A phenylalanine set among acidic side chains stands out at this helical site on a CHAD domain-containing protein from Cyanophyceae. The binder is a nanobody, numbered sequentially and not by an antibody scheme. Nothing here is measured: all structures and outcomes are computed predictions.

Target sequence: MLRRNVQLMQPLLAEFRAACVELGLKLPASTPQIDRQVAQILTARGRLAKLHRQIQRYLIREMPPPMRQQLHTLLHSTSDLLQLADSLVFLAEEYPLDPEGSIACSRRLHLHKINVLAQMQRSLPLAIDTNAIGS

Starting design, the first current lead: DVQLVESGGGLVQAGGSLGLSCAASGTISGILSMGWYRQAPGKQREMVATSYGRRYTIYADSAKGRFTISRDNAKNTVYLQMNSLKPEDTAVYYCNYEQREYNGIYDDYWGQGTQVTVSS

Predicted complex (target, then binder):
């Protein structure tokens, strides 16, 4: 059971981390630089949306309660990152109108991303830290 | 709650053009994105084009240069102009609409789909 949970969770966590790395909006920036960053954000958002649907499909099925709890944790963290991605795109649109406020907001959104990742790591320590399989 | 009505599908010869439209109605709050997906027989549904926010669009590589997405926010309507159509574009095309609900949770709505068939 624990080994099967780690085998299920590892590829899902890898996709989550890959998308998380690509979520960011660094300001100040020129319009072409912002547009390139938004393209990267939307690519990561696509990965997160696919991951979210995949987790939902798993959750329809019968499974042990510990595995179900781990999938729910990842689902919620994935939803938080989807909302973050959308906030970053909105911020990119606001930057020409309020550059100073947008810079401050982009820093707060970056810290929020770090906190989402840290909270997920605390909630899924076996799946993240060790690749440990319960011996 | 939100209803999506697609129109404009049909049969067209390769090299031709076709315009799709999708109108959203019902309880509409802040629109986050509107877009088009397609599903060919035996394949997974894939994104074709998506309009995010006020000015950003994303196209699948297969659509770039041939397809154009546009929005009319006053009518809550999204359009897909498809030019230089190929038999590979044959699929059921679905309208997708995302809006942010109260408390930051968002909902994801889909139309029933419209068939596009491109003959050689």
């Amino acid at each position: 059971m624990l080994r099967r949970n780690v085998q299920l969770m590892q590829p899902l966590l890898a996709e989550f981390r890959a998308a998380c790395v690509e979520l960011g909006l660094k300001l100040p920036a020129s319009t072409p630089q912002i547009d390139r960053q938004v393209a990267q954000i939307l690519t990561a958002r696509g990965r997160l949306a696919k991951l979210h649907r995949q987790i939902q499909r798993y959750l329809i099925r019968e499974m042990p309660p510990p595995m179900r709890q781990q999938l729910h944790t990842l689902l919620h963290s994935t939803s938080d990152l989807l909302q973050l991605a959308d906030s970053l795109v909105f911020l990119a649109e606001e930057y020409p109108l309020d550059p100073e406020g947008s810079i401050a907001c982009s820093r707060r959104l970056h810290l929020h991303k770090i906190n989402v990742l840290a909270q997920m790591q605390r909630s899924l320590p076996l799946a993240i830290d060790t690749n440990a399989i319960g011996s | 709650d939100v209803q999506l009505v697609e129109s404009g599908g049909g049969l067209v010869q390769a090299g031709g053009s076709l315009g799709l439209s999708c109108a959203a109605s019902g309880t509409i709050s802040g629109i986050l994105s509107m877009g088009w997906y397609r599903q060919a027989p035996g394949k997974q549904r894939e994104m074709v084009a998506t309009s995010y926010g006020r000015r950003y669009t994303i196209y699948a590589d297969s659509a770039k240069g041939r397809f154009t997405i546009s929005r009319d926010n006053a009518k809550n309507t999204v359009y897909l102009q498809m030019n230089s159509l190929k038999p590979e574009d044959t699929a059921v095309y679905y309208c997708n609409y995302e809006q942010r609900e109260y408390n930051g949770i968002y909902d994801d709505y889909w139309g029933q789909g419209t068939q596009v068939t491109v003959s050689s």

## Trial 1: Y52K, Y56S

Two CDR2 tyrosines become lysine and serine. Their original contacts are unknown, because the starting design cannot be placed reliably on the target. The pair is predicted to destabilize the complex. The variant cannot be placed either, so no contact explains the loss.

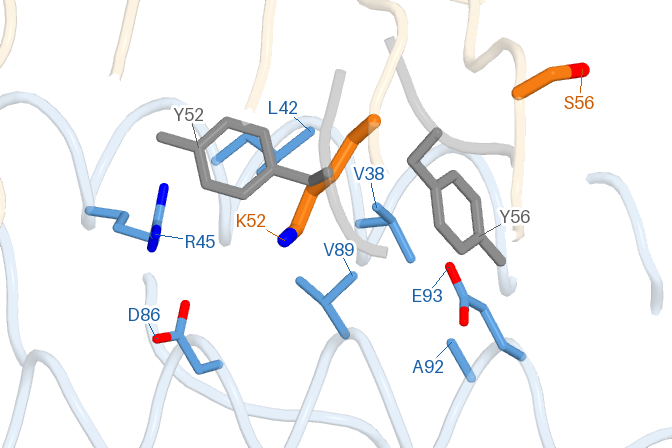
Y52K and Y56S near target Leu42, Arg45 and Glu93, with old side chains gray, new ones orange and target residues blue. Only one of the repeated predictions is pictured each time, with dashes for its possible hydrogen bonds; the text follows the consensus of the predictions, so the two can differ.

## Trial 2: Q99R, D107E

In CDR3, Gln99 becomes positively charged and Asp107 becomes a longer acid. Under these changes, predicted affinity hardly moves. Neither new residue keeps a lasting hold on the target, and the starting design remains the current lead.

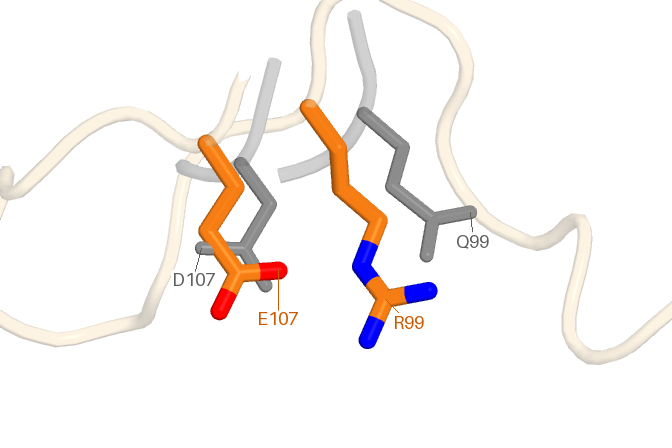
Q99R and D107E, with the old binder laid onto the new pose and no target residue close enough to draw.

## Trial 3: L32Y, R54I, R55L, E98F

CDR1 gains a tyrosine, while three charged residues in CDR2 and CDR3 turn hydrophobic. This set is expected to lower affinity. With no dependable pose, the cause stays open.

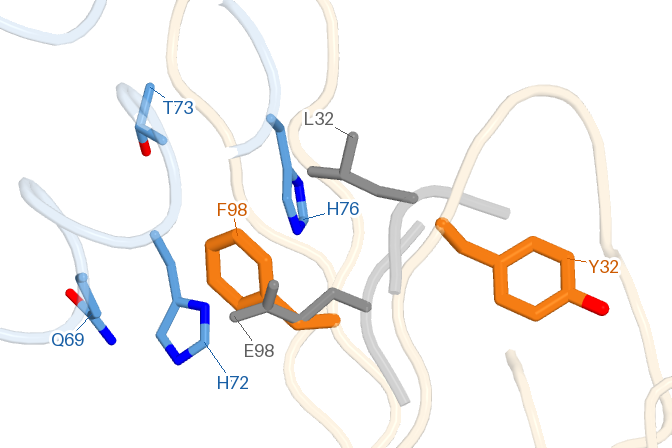
E98F and L32Y near target Gln69, His72, Thr73 and His76, with the old binder laid onto the new pose.

## Trial 4: Y56I, Y106F

Binder Tyr56 becomes aliphatic, and Tyr106 loses its hydroxyl. Relative to the current lead, modelled affinity decreases. The binding geometry remains too uncertain to say why.

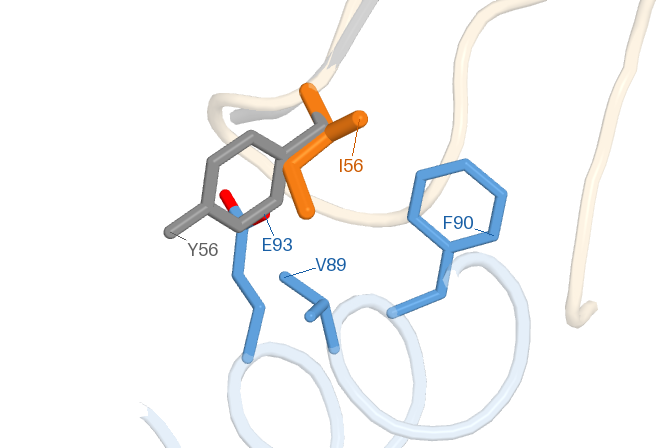
Y56I near target Val89, Phe90 and Glu93, with the old binder laid onto the new pose.

## Trial 5: Y52W, Y56N

The CDR2 tyrosines now become a larger ring and a small amide. The computed outcome is a less stable complex, again without trustworthy contacts to interpret.

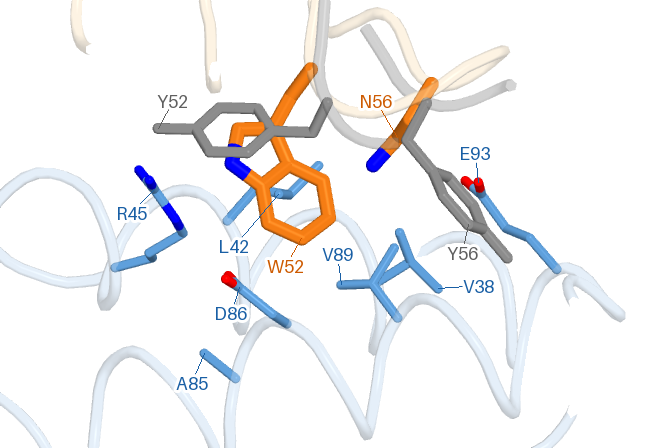
Y52W and Y56N near target Leu42, Arg45, Val89 and Glu93.

## Trial 6: Y52E, G104Q

Binder Tyr52 becomes an acid, and Gly104 in CDR3 acquires a polar side chain. Under this pair, predicted affinity moves downward. The binder still finds no convincing placement.

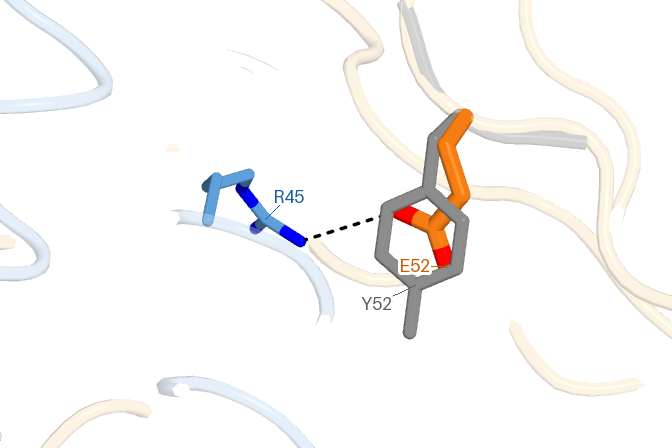
Y52E near target Arg45, with the old binder laid onto the new pose.

## Trial 7: Y56T, I58L

In CDR2, Tyr56 shrinks to threonine and Ile58 becomes its isomer leucine. These changes are expected to raise affinity greatly, and the variant becomes the current lead.

A well-defined pose appears. Binder Thr56 hydrogen-bonds to target Glu93 through both backbone and side chain, while Leu58 rests against target Leu42. Threonine may suit because it combines branching with a hydroxyl, which serine, isoleucine and asparagine do not. Those came with other changes, however, and neither change here is tested alone.

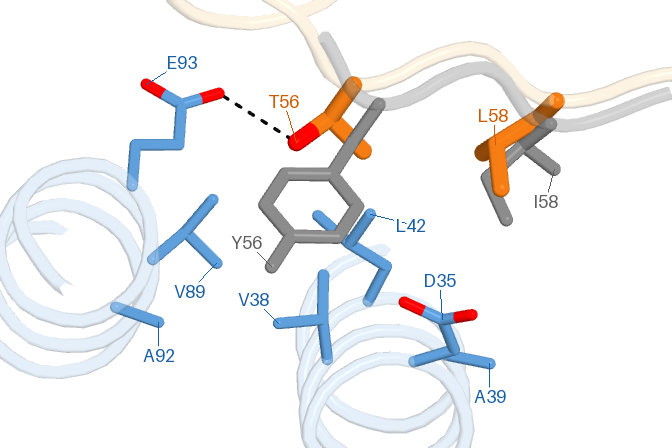
Y56T and I58L near target Val38, Leu42, Val89 and Glu93.

## Trial 8: R54N, L58Y, Y106F

The backbone of binder Arg54 bonds to target Glu93, and Leu58 meets target Leu42. Binder Tyr106 lies against target His52, Ser79 and Leu82, with hydrogen bonds to His52, Gln83 and Asp86. Following the changes, predicted affinity decreases sharply against the current lead.

The defined pose is lost. Extra bulk at 58 and the missing hydroxyl at 106 are both plausible causes.

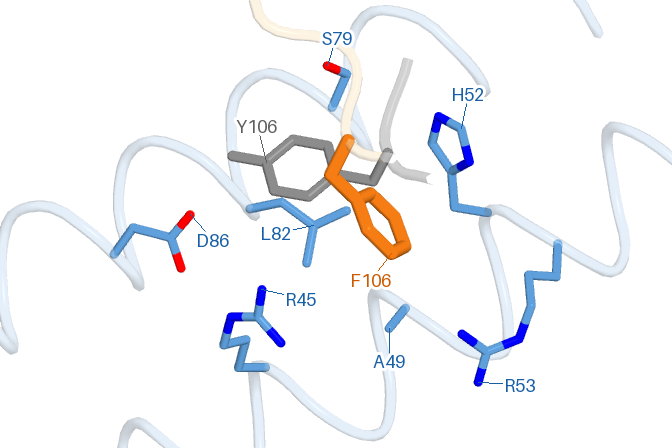
Y106F near target His52, Ser79, Leu82 and Asp86.

## Trial 9: G53I, L58F, G104S, Y106H

Binder Leu58 and Tyr106 change again, along with Gly53, which grazes target Phe90 and Glu93, and Gly104, whose backbone bonds to target Ser79. The set is predicted to destabilize the complex severely.

No reliable pose survives. Larger residues may crowd CDR2, and histidine may lack tyrosine's reach.

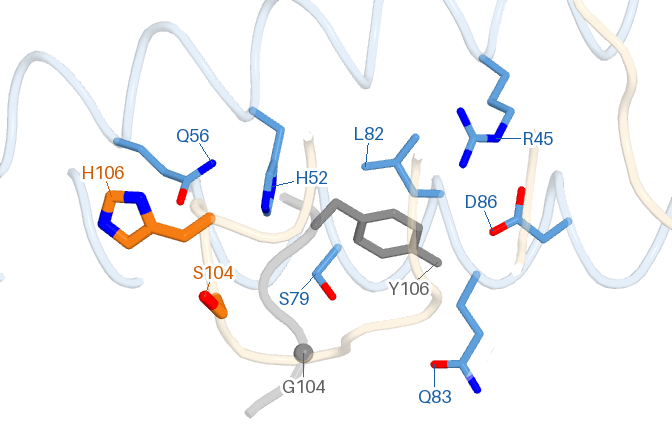
Y106H and G104S near target His52, Ser79 and Gln83, with the variant laid onto the earlier design's pose.

## Trial 10: L32P, R100Y, D107E

Binder Leu32 contacts target Asp86 and Phe90, Arg100 bonds to target Ser79 and Gln83, and Asp107 brushes target Gln56. Under these changes, computed affinity moves downward.

Pro32 keeps only target Asp86. Tyr100 bonds to target Leu82, Gln83 and Asp86, and Glu107 to target Gln56. Yet binder residues 104 to 106 each lose a contact, with Ile105 moving from target Leu75 to His76. The new bonds may come at the cost of unsettling CDR3.

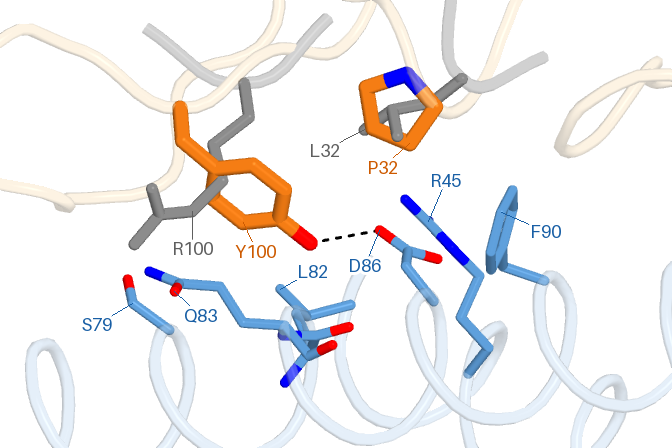
R100Y and L32P near target Ser79, Gln83, Asp86 and Phe90.

## Trial 11: G30N, L32V

In CDR1, Gly30 has no stable partner, while Leu32 leans on target Asp86 and Phe90. The pair is expected to raise affinity, and both changes are carried forward.

Asn30 makes no lasting contact, and Val32 only skims target Arg45 and Asp86. These contacts do not explain the gain, though a smaller hydrophobic group may fit better beside charged residues.

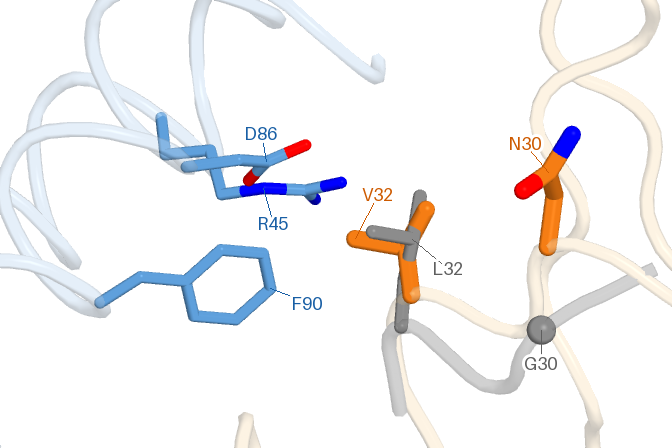
L32V and G30N near target Arg45, Asp86 and Phe90.

## Trial 12: I28T, I31V, T57K, I105L

Of these binder residues, only Ile105 has a steady partner, target Leu75. With the current lead as reference, predicted affinity increases, and all four changes are kept.

Leu105 retains that contact, the other three stay unengaged, and binder Arg54 now lies against target Glu94. Subtler packing adjustments may be responsible, but no single change can take the credit.

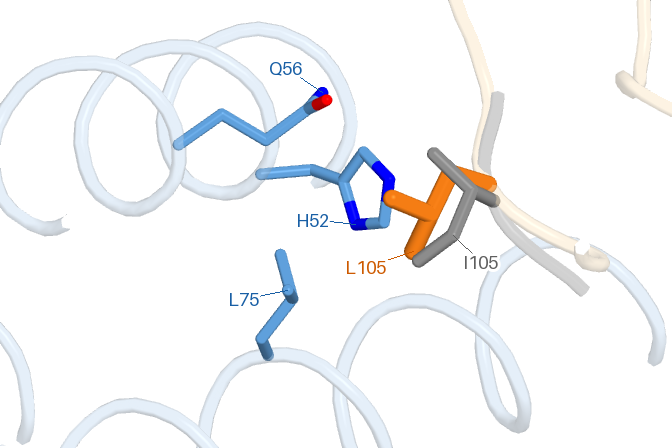
I105L near target His52, Gln56 and Leu75.

## Trial 13: V32P, G104S, D107N

Binder Val32 lightly touches target Arg45 and Asp86, the Gly104 backbone bonds to target Ser79, and Asp107 just reaches target Gln56. The changes are predicted to stabilize the complex, and this variant becomes the current lead.

Pro32 sits more firmly against the same partners, Ser104 preserves the backbone bond, and Asn107 hydrogen-bonds to target Gln56. These gains apparently outweigh the loss of the bond from binder Tyr106 to target Asp86. Notice that Pro32 and Ser104 both appeared in earlier losing sets: a combination's outcome is no verdict on each member.

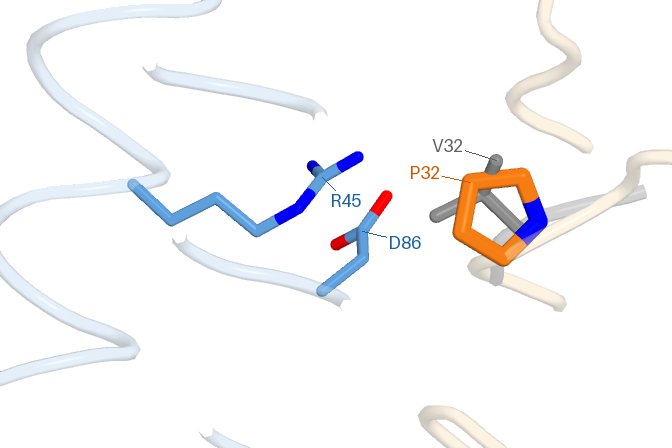
V32P near target Arg45 and Asp86.

## Trial 14: P32R, T56L

Binder Pro32 rests on target Arg45 and Asp86, while Thr56 touches target Val89 and bonds to Glu93. Under this pair, modelled affinity moves steeply downward.

Arg32 forms a salt bridge with target Asp86, and Leu56 contacts target Val38, Val89 and Glu93. But threonine's hydrogen bonds disappear, and binder Arg54 loses both its salt bridge to target Glu93 and its packing against Phe90. Disruption of this polar network probably costs more than the new contacts return.

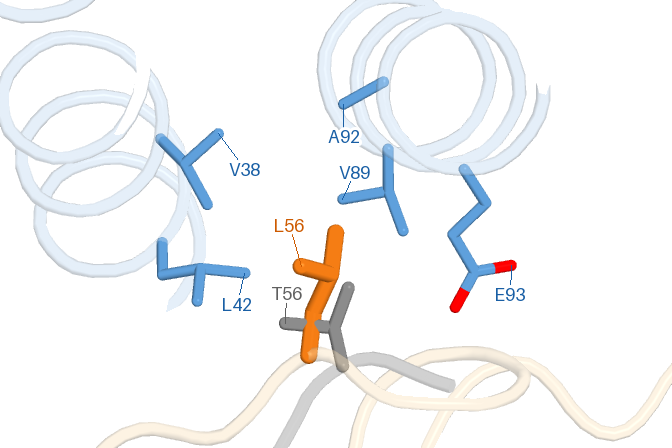
T56L near target Val38, Val89 and Glu93.

## Trial 15: L58Y, N107L

Binder Leu58 contacts target Leu42, and Asn107 bonds to target Gln56. The two changes are expected to lower affinity substantially.

Tyr58 still meets target Leu42, but the Leu107 side chain cannot hydrogen-bond and only grazes target Gln56. That loss may matter, as may the ring at 58, a feature shared with trials 8 and 9.

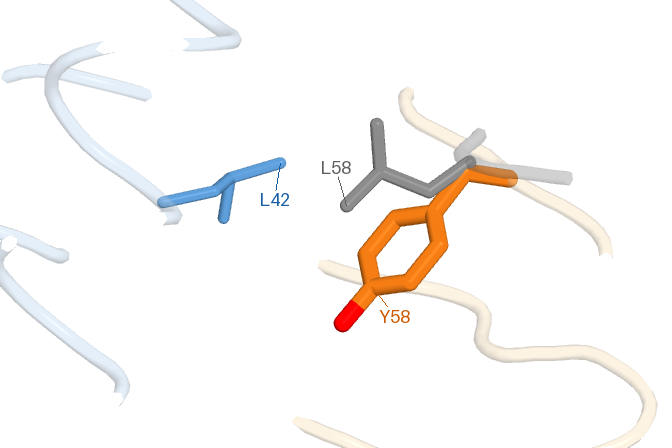
L58Y near target Leu42.

## Trial 16: E98L, L105A, Y106T, N107Y

Binder Glu98 forms a salt bridge with target Arg45, and residues 105 to 107 together engage target His52, Gln56, Leu75, Ser79, Leu82 and Gln83. Compared with the current lead, computed affinity decreases greatly.

The binder adopts a different pose. Leu98 meets target Asp86, Ala105 brushes target Leu109, Thr106 reaches target Ser87 and Phe90, and Tyr107 has no steady partner. The original CDR3 side chains likely help set the binder's orientation.

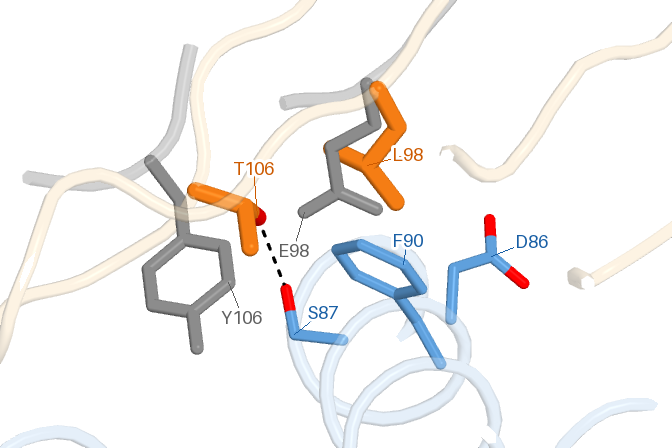
Y106T and E98L near target Asp86, Ser87 and Phe90, with the old binder laid onto the new pose.

## Trial 17: R55K, Y106N, N107D

Binder Arg55 hydrogen-bonds to target Glu93, Tyr106 spans the surface from target His52 to Gln83, and Asn107 bonds to target Gln56. The predicted outcome is a far less stable complex.

The binder can no longer be placed with confidence. Losing the broad aromatic contact at 106 is a plausible cause, though it is not isolated.

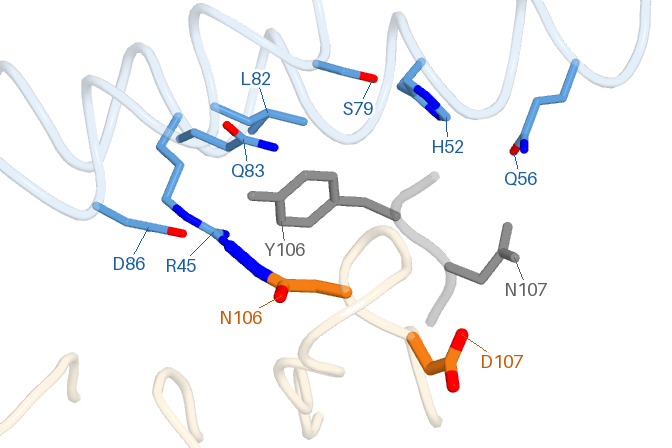
Y106N and N107D near target His52, Gln56, Ser79 and Leu82.

## Trial 18: G53R, Y106F

Binder Gly53 skims target Glu93. Binder Tyr106 lies on target Ser79 and Leu82 and bonds to His52, Gln56 and the Gln83 backbone. Under these changes, predicted affinity moves far downward.

Arg53 gains a salt bridge to target Asp86, but Phe106 keeps only target His52 and Leu82. Binder Arg54 loses its backbone bond to target Glu93, and binder Asp108 its packing against target Arg53. The missing hydroxyl and a crowded CDR2 may both contribute.

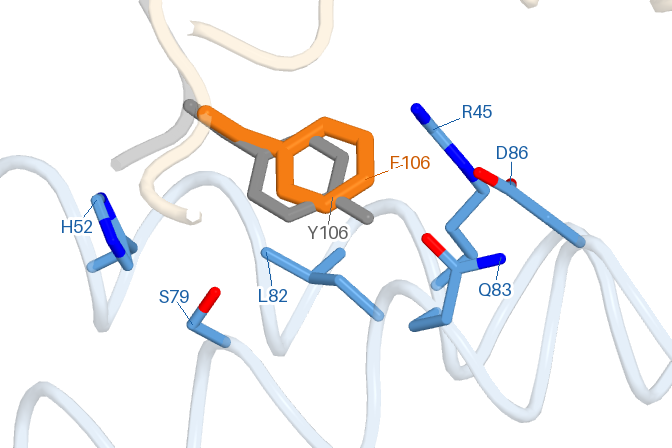
Y106F near target His52, Ser79, Leu82 and Gln83.

## What this target wants

The best design comes from trial 13 and is predicted to bind far better than the start. It carries I28T, G30N, I31V, L32P, Y56T, T57K, I58L, G104S, I105L and D107N.

Final sequence: DVQLVESGGGLVQAGGSLGLSCAASGTTSNVPSMGWYRQAPGKQREMVATSYGRRTKLYADSAKGRFTISRDNAKNTVYLQMNSLKPEDTAVYYCNYEQREYNSLYNDYWGQGTQVTVSS

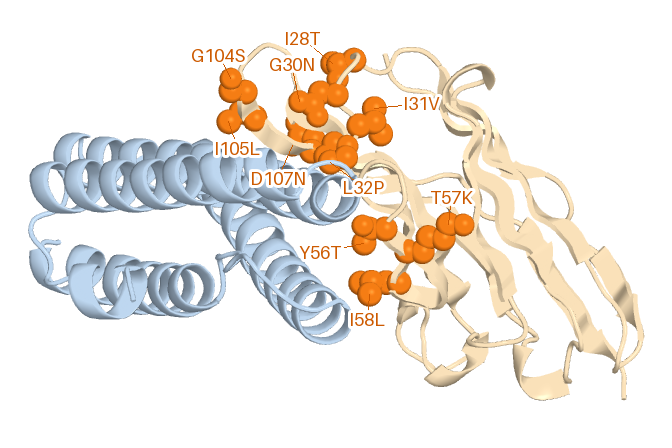
The final complex, with the target pale blue, the binder pale orange and side chains that differ from the start as orange spheres.

In CDR2, the predictions favor hydrogen-bond donors and positive charge around target Glu93 and Glu94, supplied by Arg54, Arg55 and the small Thr56. Binder Arg54 also covers the site's phenylalanine, Phe90, while binder Tyr52 and the aliphatic Leu58 cover target Leu42.

In CDR3, they favor tyrosine at 106 for both packing and hydrogen bonding, leucine at 105 against target Leu75, and an amide at 107 facing target Gln56. The binder's acids Glu98 and Asp108 pair with target Arg45 and Arg53. In CDR1, a compact residue at 32 suits the space beside target Arg45 and Asp86.

The predictions disfavor replacing binder Tyr106, enlarging Gly53, placing a ring at 58 or making 56 purely hydrophobic, although each warning rests on combined changes. They also favor preserving the existing polar network over adding a salt bridge at its expense.